# Nanobody design against a Verrucomicrobiota nucleoside 2-deoxyribosyltransferase

The surface covered by this nanobody consisted of a loop, the short helical stretch after it, and one face of a longer helix bearing leucines among charged and polar residues. It belonged to a nucleoside 2-deoxyribosyltransferase from Verrucomicrobiota, possibly represented here by a single domain. All structures and outcomes below came from computer prediction, and none was measured at the bench.

Target sequence: MKYYIASKLENHAAHNRLRDSLTAIGHTITYDWTHHGAVYRHGLERIREVAKLETLGVLNADVVIVLWPGGRGTHTELGMALGAGKPVIFISDDERHHQATTETCAFYHHPLVTRGRTVAEVPALLDRLNTTDHESPRHGGDSN

Starting nanobody: EVQLVESGGGLVQAGGSLRLSCVASGIIVSKYLMAWYRQPPGNERDWVATIAGDRTLYADSVKGRFTVSRDNAKNTLYLQMNSLEPEDTATYYCWDNPRNIWGQGTLVTVSS

Predicted complex (target, then binder):
């Protein structure tokens, strides 16, 4: 599958570990934002370029993987994925995100979202998405 | 070993056209987000165009003049540059985003 990982910039080590493991089993990242460097140090033109590239990364993915912790950009990318009708894998080890607590968000519980607790679960969760697509092969059709 | 090799640069008069090629080895260009960047003399590297799947994006300065494409059978990325202007003078680089690999570059000089 083609995938995009949405996470905080500071979580790049976890992003890279997941990327490397998924690449090893034949998945393809759509856009790796860890290759940017310090974008804001290069002015608004660079920031706009990055926005275009990350948006394309989300739109070209078969699945978006949200890797907690996340910030403003991560939640924006979650929203893009849901609005484009894309399946999402949401990974958080904070049980408050999985339960009806003040720390959760309605969008973590959207029907397109499959929730997990650890990065190690992602390969198995991807397999579940493939099985579901095979059993229910209807494309969305909402892009009219 | 993964390598990207650019070619097709040269000297051209303003209003002319060039086609740049980026031949990849060790990766499959159809699977990855690939991009063209350029570095004008004395300046930083600027984004030019991106291709990912069947989607393309262009910098505003080249939109309508440049076209990025690929030939999956030849494992090659192309940049067709039309209506060239002196401001397009730069070293052009091919980039594989997932592996953060750059080619060596090919120089394009547009004379007035």
């Amino acid at each position: 599958m083609k995938y995009y990982i949405a996470s905080k910039l500071e979580n790049h080590a976890a992003h890279n570990r997941l990327r490397d493991s998924l690449t090893a089993i034949g998945h393809t990242i759509t856009y790796d934002w860890t290759h940017h460097g310090a974008v804001y140090r290069h002015g608004l033109e660079r920031i706009r370029e990055v926005a275009k590239l990350e948006t394309l990364g989300v739109l070209n993915a078969d699945v978006v993987i949200v890797l907690w912790p996340g910030g403003r950009g991560t939640h924006t990318e979650l929203g893009m994925a849901l609005g484009a009708g894309k399946p999402v894998i949401f990974i958080s080890d904070d049980e408050r995100h999985h339960q009806a607590t003040t720390e959760t968000c309605a969008f973590y519980h959207h029907p397109l979202v499959t929730r997990g607790r650890t990065v190690a679960e992602v390969p198995a969760l991807l397999d579940r998405l493939n099985t579901t697509d095979h059993e229910s092969p209807r494309h969305g059709g909402d892009s009219n | 070993e993964v390598q990207l090799v650019e070619s097709g640069g040269g000297l051209v008069q303003a209003g002319g056209s060039l086609r740049l090629s980026c031949v990849a080895s060790g990766i499959i260009v159809s699977k990855y987000l690939m991009a063209w960047y350029r570095q004008p003399p004395g300046n930083e590297r600027d984004w030019v165009a991106t291709i990912a799947g069947d989607r393309t994006l262009y910098a505003d300065s080249v939109k309508g003049r440049f076209t990025v494409s690929r030939d999956n059978a030849k494992n090659t990325l192309y940049l067709q540059m039309n209506s060239l202007e002196p401001e397009d003078t730069a070293t052009y680089y091919c980039w594989d985003n997932p592996r953060n690999i750059w080619g060596q570059g090919t120089l394009v000089t547009v004379s007035s």

Residues were numbered sequentially along each chain, without an antibody numbering scheme. Every edit was made in the binder, and each mutant was compared with the parent sequence, meaning the best design up to that point.

## 1. N97D

Binder N97, in CDR3, lay against target Y31 and D32. It hydrogen-bonded to the backbone of D32, while its own backbone bonded to target H35. Changing it to aspartate was computed to be strongly unfavorable, and the mutant had no reliable binding mode. Aspartate has a similar shape but lacks the amide hydrogen-bond donor, and it probably brought an unwelcome negative charge next to target D32.

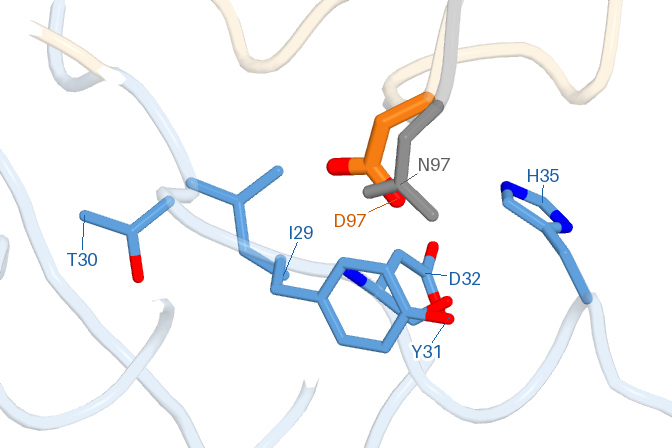
N97D laid onto the earlier design's pose near target I29, T30, Y31, D32 and H35, with the old side chain gray, the new one orange and target residues blue. Each close-up shows one of several predicted models, with close polar atoms joined by dashes; the text counts only contacts that most of the models share.

## 2. A52G

Glycine replaced binder A52, a CDR2 residue resting on target L56. Predicted affinity was essentially unchanged. The L56 contact disappeared and the glycine backbone hydrogen-bonded to target N60, so a small loss may have been offset by a small gain. The parent sequence was kept.

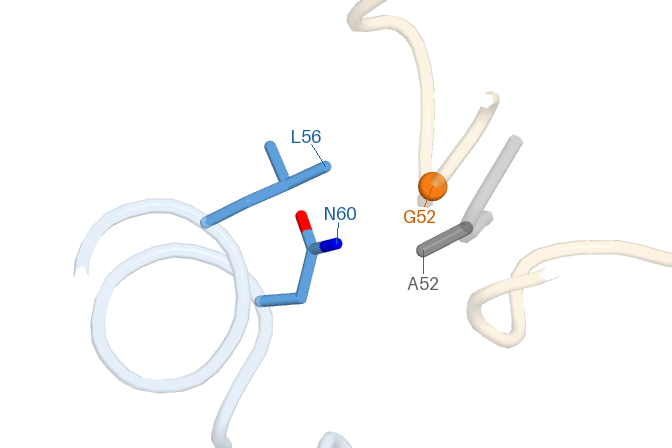
A52G with target L56 and N60.

## 3. R99Q

Binder R99 in CDR3 only grazed target H35, and this edit made it glutamine. The mutant came out level with the parent sequence in the prediction and was not adopted. Glutamine brushed H35 just as lightly, and a hydrogen bond from binder E44 to target H42 was lost. Neither that bond nor the arginine's charge seemed essential.

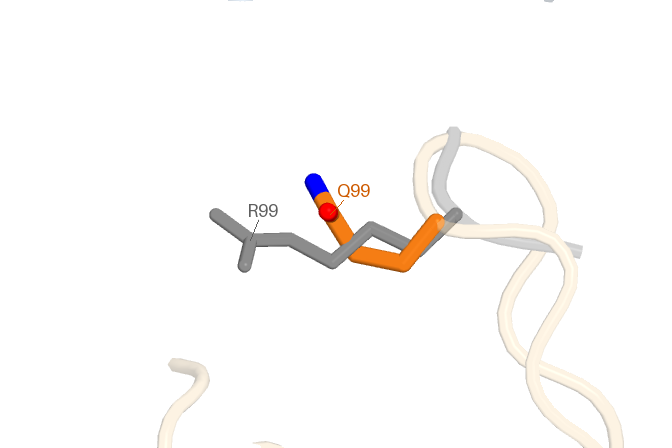
R99Q, with no target residue close enough to be drawn.

## 4. N100Y

Binder N100, also in CDR3, sat against target H35 and was changed to tyrosine. By the model, this mutant was much less likely to bind. It could not be placed on the target with confidence. An aromatic ring can stack with histidine, but this one may have fitted poorly or disturbed the shape of CDR3.

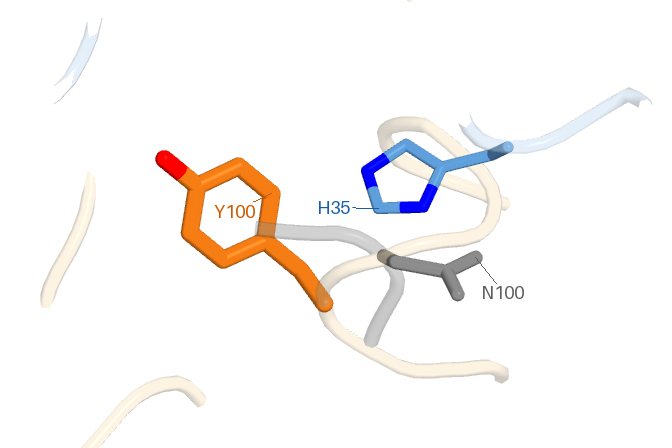
N100Y with target H35.

## 5. N100T

The same binder asparagine, next to target H35, next became threonine. Predicted affinity fell steeply, again without a dependable model of the complex. Since both a large ring and a small polar side chain fared badly, bulk alone was an inadequate explanation. The asparagine's amide or its backbone preferences may have helped to hold the loop in shape.

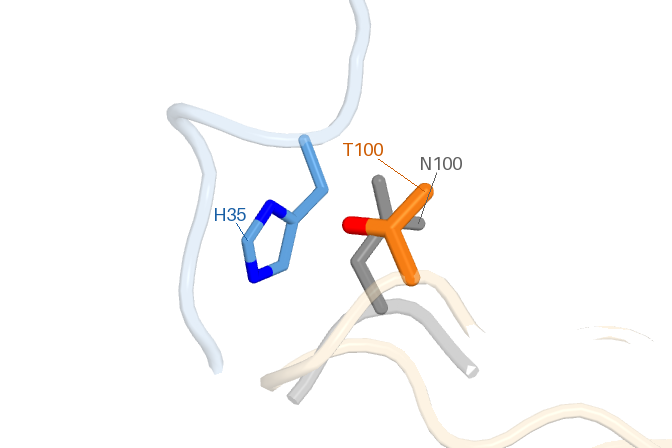
N100T laid onto the earlier design's pose, with target H35.

## 6. N97H

Histidine took the place of binder N97, which touched target Y31 and hydrogen-bonded to the main chain at D32 and, through its backbone, to H35. The mutant came out far behind in the prediction, with no settled position on the target. Histidine can donate a hydrogen bond, but its ring puts the donor in a different place. Together with N97D, this suggested that the site needed both the amide's chemistry and its geometry.

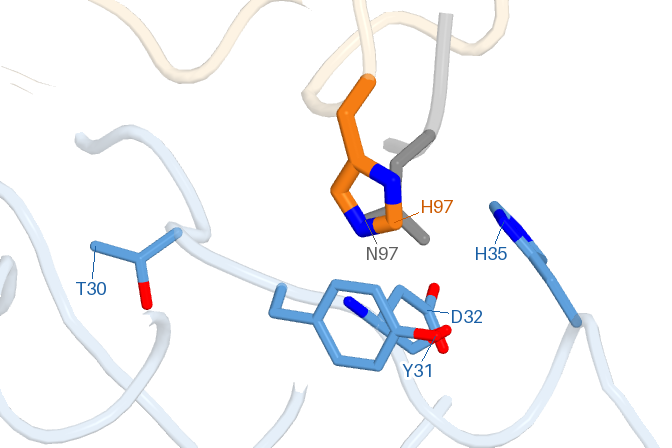
N97H with target T30, Y31, D32 and H35.

## 7. L33W and A52I

Binder L33 in CDR1 lay on target Y31, and binder A52 in CDR2 lay on target L56. Enlarging them to tryptophan and isoleucine was computed to be highly unfavorable. No trustworthy pose emerged. Crowding was a plausible cause, but neither edit was tested alone, so the blame could not be assigned.

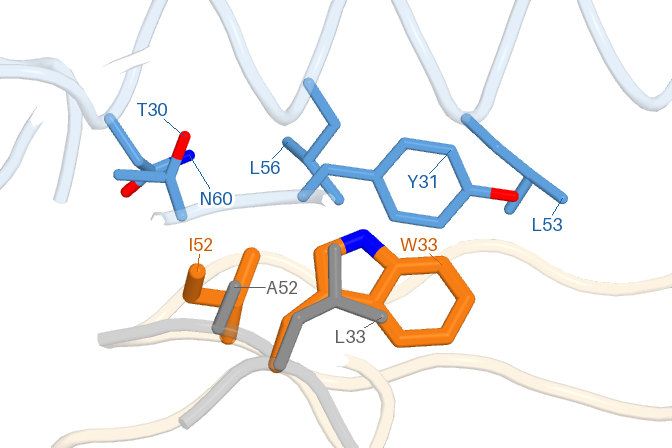
L33W and A52I with target T30, Y31, L53, L56 and N60.

## 8. M34I and P98A

Binder M34 in CDR1, which had no consistent target contact, became isoleucine. Binder P98 in CDR3, which pressed on target I29, became alanine. Predicted affinity rose, and the double mutant became the parent sequence.

I34 still made no lasting contact, while A98 only skimmed target I29, D32 and H35, so the contacts did not explain the gain. Removing the proline might have relaxed CDR3, or isoleucine might have improved the nanobody's internal packing. The two effects could not be separated.

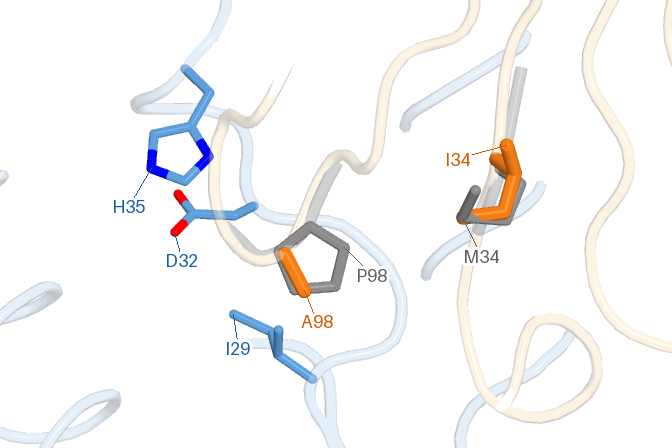
P98A and M34I with target I29, D32 and H35.

## 9. W95N

Binder W95 in CDR3 had touched target Y31 in the starting design and now leaned on target H35. With asparagine in its place, the mutant was less likely to bind, by the model, and was set aside.

N95 made no persistent contact. Binder T50 gained a contact with target L56, but binder R55 lost a hydrogen bond to target N60. The broad indole ring probably supplied packing that a short amide could not reach far enough to replace.

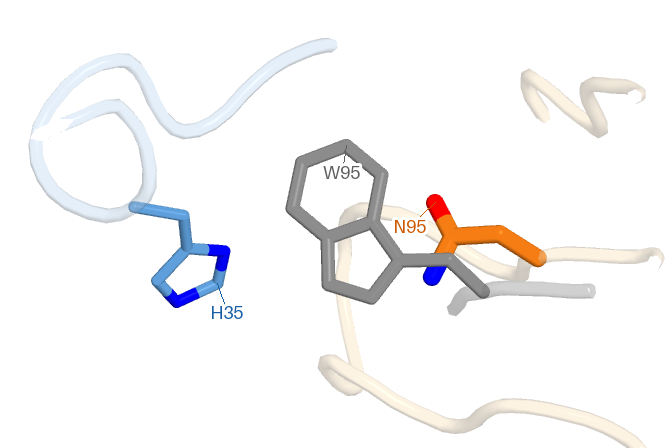
W95N with target H35.

## 10. A52L

In the parent sequence, binder A52 touched target L56 and made a backbone hydrogen bond to target N60. Substituting leucine put the mutant ahead in the prediction, and the edit was carried forward.

L52 reached target T30, L56 and N60, spanning the loop and the long helix. Hydrogen bonds from binder E44 to target H42 and from binder R55 to target N60 were lost, but the extra packing apparently outweighed them. Leucine seemed to fill space that both alanine and glycine left open. The earlier result with L33W and A52I therefore did not reflect a general ban on larger residues at position 52.

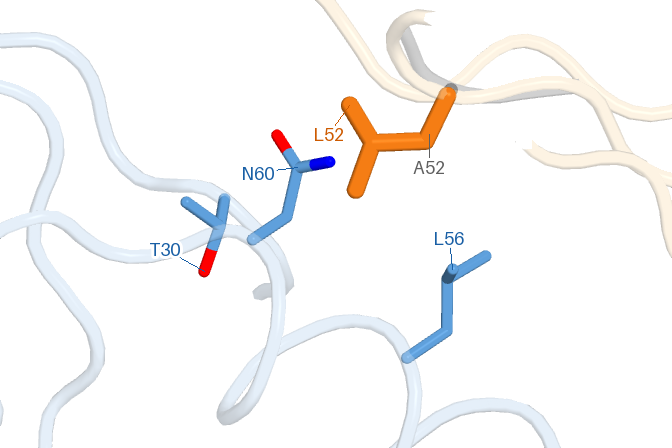
A52L with target T30, L56 and N60.

## 11. N97H and A98L

These edits changed neighbors in CDR3. Binder N97 still contacted target Y31, D32 and H35, and binder A98 lightly met target I29, D32 and H35. With histidine and leucine in their places, predicted affinity dropped sharply and no convincing complex was found. N97H alone had done the same in an earlier background, so it was probably a sufficient cause. Leucine did not rescue it, and its own effect remained unknown.

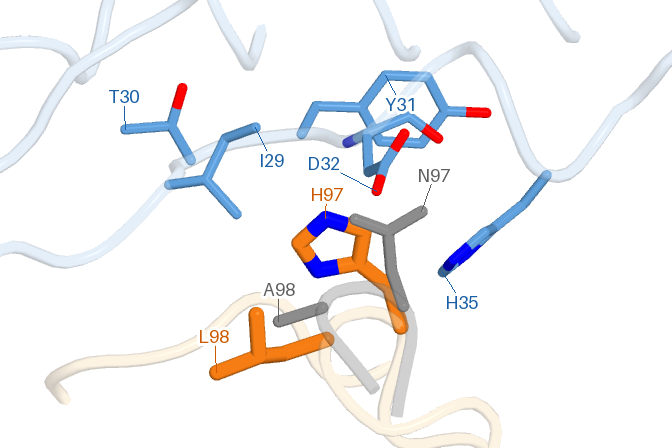
N97H and A98L with target I29, T30, Y31, D32 and H35.

## 12. D54E

Binder D54 in CDR2 had no regular contact with the target. Lengthening it to glutamate was computed to be about neutral, and the parent sequence stood. E54 likewise stayed clear, although the backbone of binder Y58 gained a hydrogen bond to target K52. Keeping the same charge at a position outside the main contacts presumably changed little.

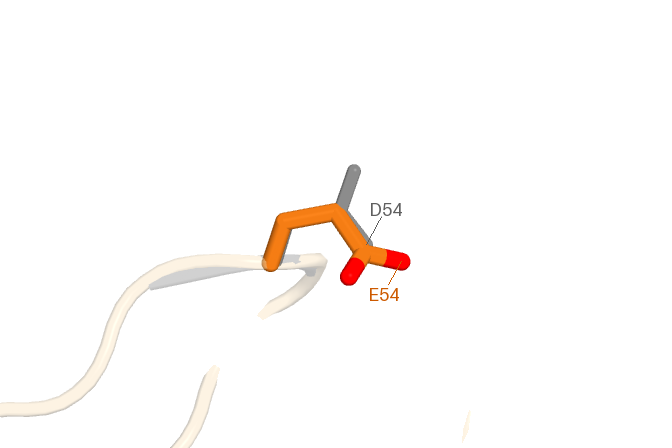
D54E, with no target residue near enough to be drawn.

## 13. L57A

Binder L57 in CDR2 lay across target K52, L53 and L56 on the long helix. Trimming it to alanine was computed to be favorable, and this mutant became the parent sequence.

A57 touched only L56, but other binder residues gained contacts. Y37 recovered the hydrogen bond to target E49 seen in the starting design, T50 met target L56, and R55 regained its bond to target N60. The leucine may have been propping the surfaces apart, so that a smaller side chain let its neighbors settle against the helix.

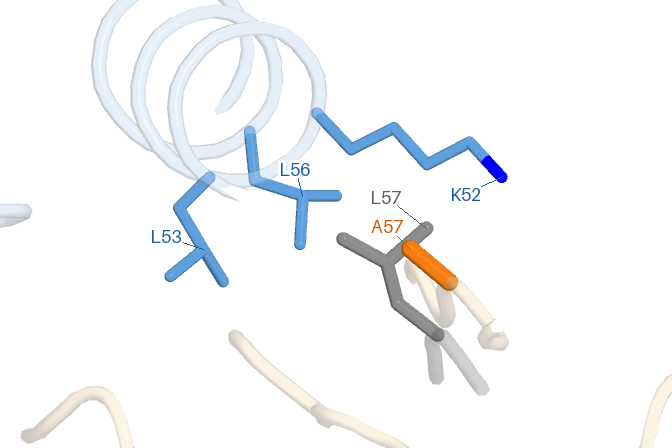
L57A with target K52, L53 and L56.

## 14. D54Q and Y58I

In CDR2, binder D54 now made glancing contact with target N60, and the backbone of binder Y58 hydrogen-bonded to target K52. They became glutamine and isoleucine, respectively. The model rated this mutant far less likely to bind.

The nanobody shifted on the target, leaving Q54 just within reach of target G43 and I47. I58 had no stable contact, and binder W95 lost its contact with target H36. Either removing the charge or replacing the ring with a β-branched side chain could have upset CDR2. The neutral D54E result did not decide between them, because that edit had preserved the charge.

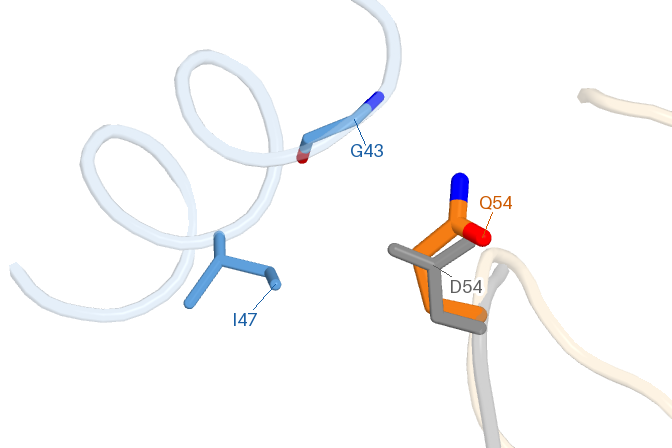
D54Q with target G43 and I47, the old binder laid onto the new pose.

## 15. T50I

Binder T50 in CDR2 nestled against target L53 and L56 and was exchanged for isoleucine. Predicted affinity fell, so threonine was retained.

I50 touched the same leucines, and binder A57 gained a contact with target K52, but binder W47 lost its contact with target L53. Although isoleucine suits leucine neighbors chemically, its extra volume may have nudged the tryptophan away.

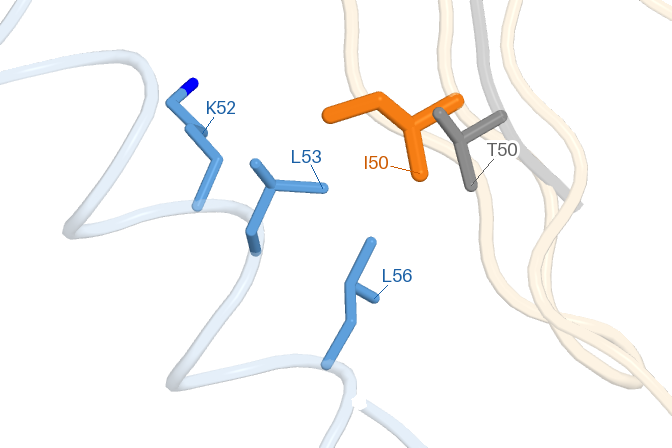
T50I with target K52, L53 and L56.

## 16. R99D

Binder R99, still in only marginal contact with target H35, was changed to aspartate. The mutant finished well behind the parent sequence in the prediction, with no credible docking arrangement. So slight a contact could not account for this. Glutamine had been tolerated in an earlier background, which pointed to a problem with aspartate itself, perhaps repulsion from target D32 or a change in the conformation of CDR3.

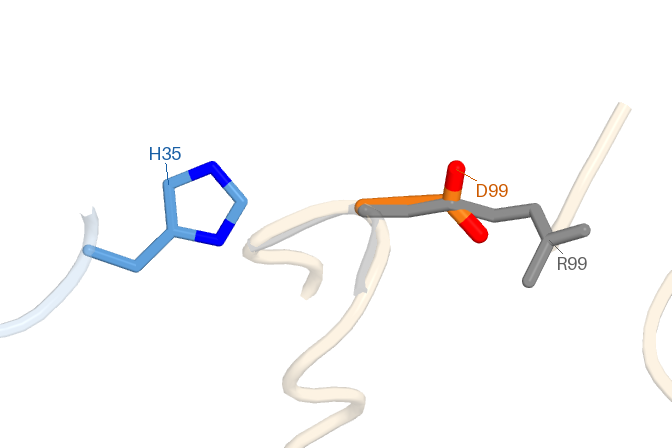
R99D laid onto the earlier design's pose, with target H35.

## The final design

The best design overall was mutant 13, carrying M34I, A52L, L57A and P98A. It came out far ahead of the starting nanobody in the prediction, and its interface was modelled with confidence.

Final nanobody: EVQLVESGGGLVQAGGSLRLSCVASGIIVSKYLIAWYRQPPGNERDWVATILGDRTAYADSVKGRFTVSRDNAKNTLYLQMNSLEPEDTATYYCWDNARNIWGQGTLVTVSS

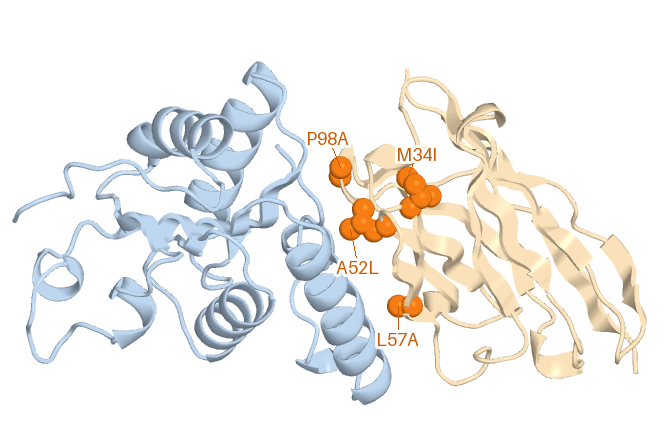
The whole final complex, with the target pale blue, the binder pale orange and the side chains that differ from the start as orange spheres.

## What the predictions favored

At the target's loop and short helix, the predictions favored asparagine at binder positions 97 and 100, the former bonding to target D32 and H35 and the latter lying against H35. They also preferred the large ring of binder W95, which finally rested on target H35 and H36. Binder Y32 and L33 covered target T28 and Y31, though neither was varied alone. Binder I34 and A98 were supported only as a pair.

Along the long helix, the predictions favored side chains sized to the available space. These were leucine at binder 52, reaching target T30 and N60, alanine at 57 over target L56, and threonine at 50, leaving room for binder W47 on target L53. Polar contacts bordered this packing: binder Y37 with target E49, binder R55 with target L59 and N60, and the backbone of binder Y58 and a salt bridge from binder D60 with target K52. Their individual importance was not tested.

The predictions argued against replacing either asparagine, putting aspartate at binder 99, shrinking W95, or adding bulk at 50 and 57. The pairs L33W with A52I and D54Q with Y58I were also computed to be ones to avoid.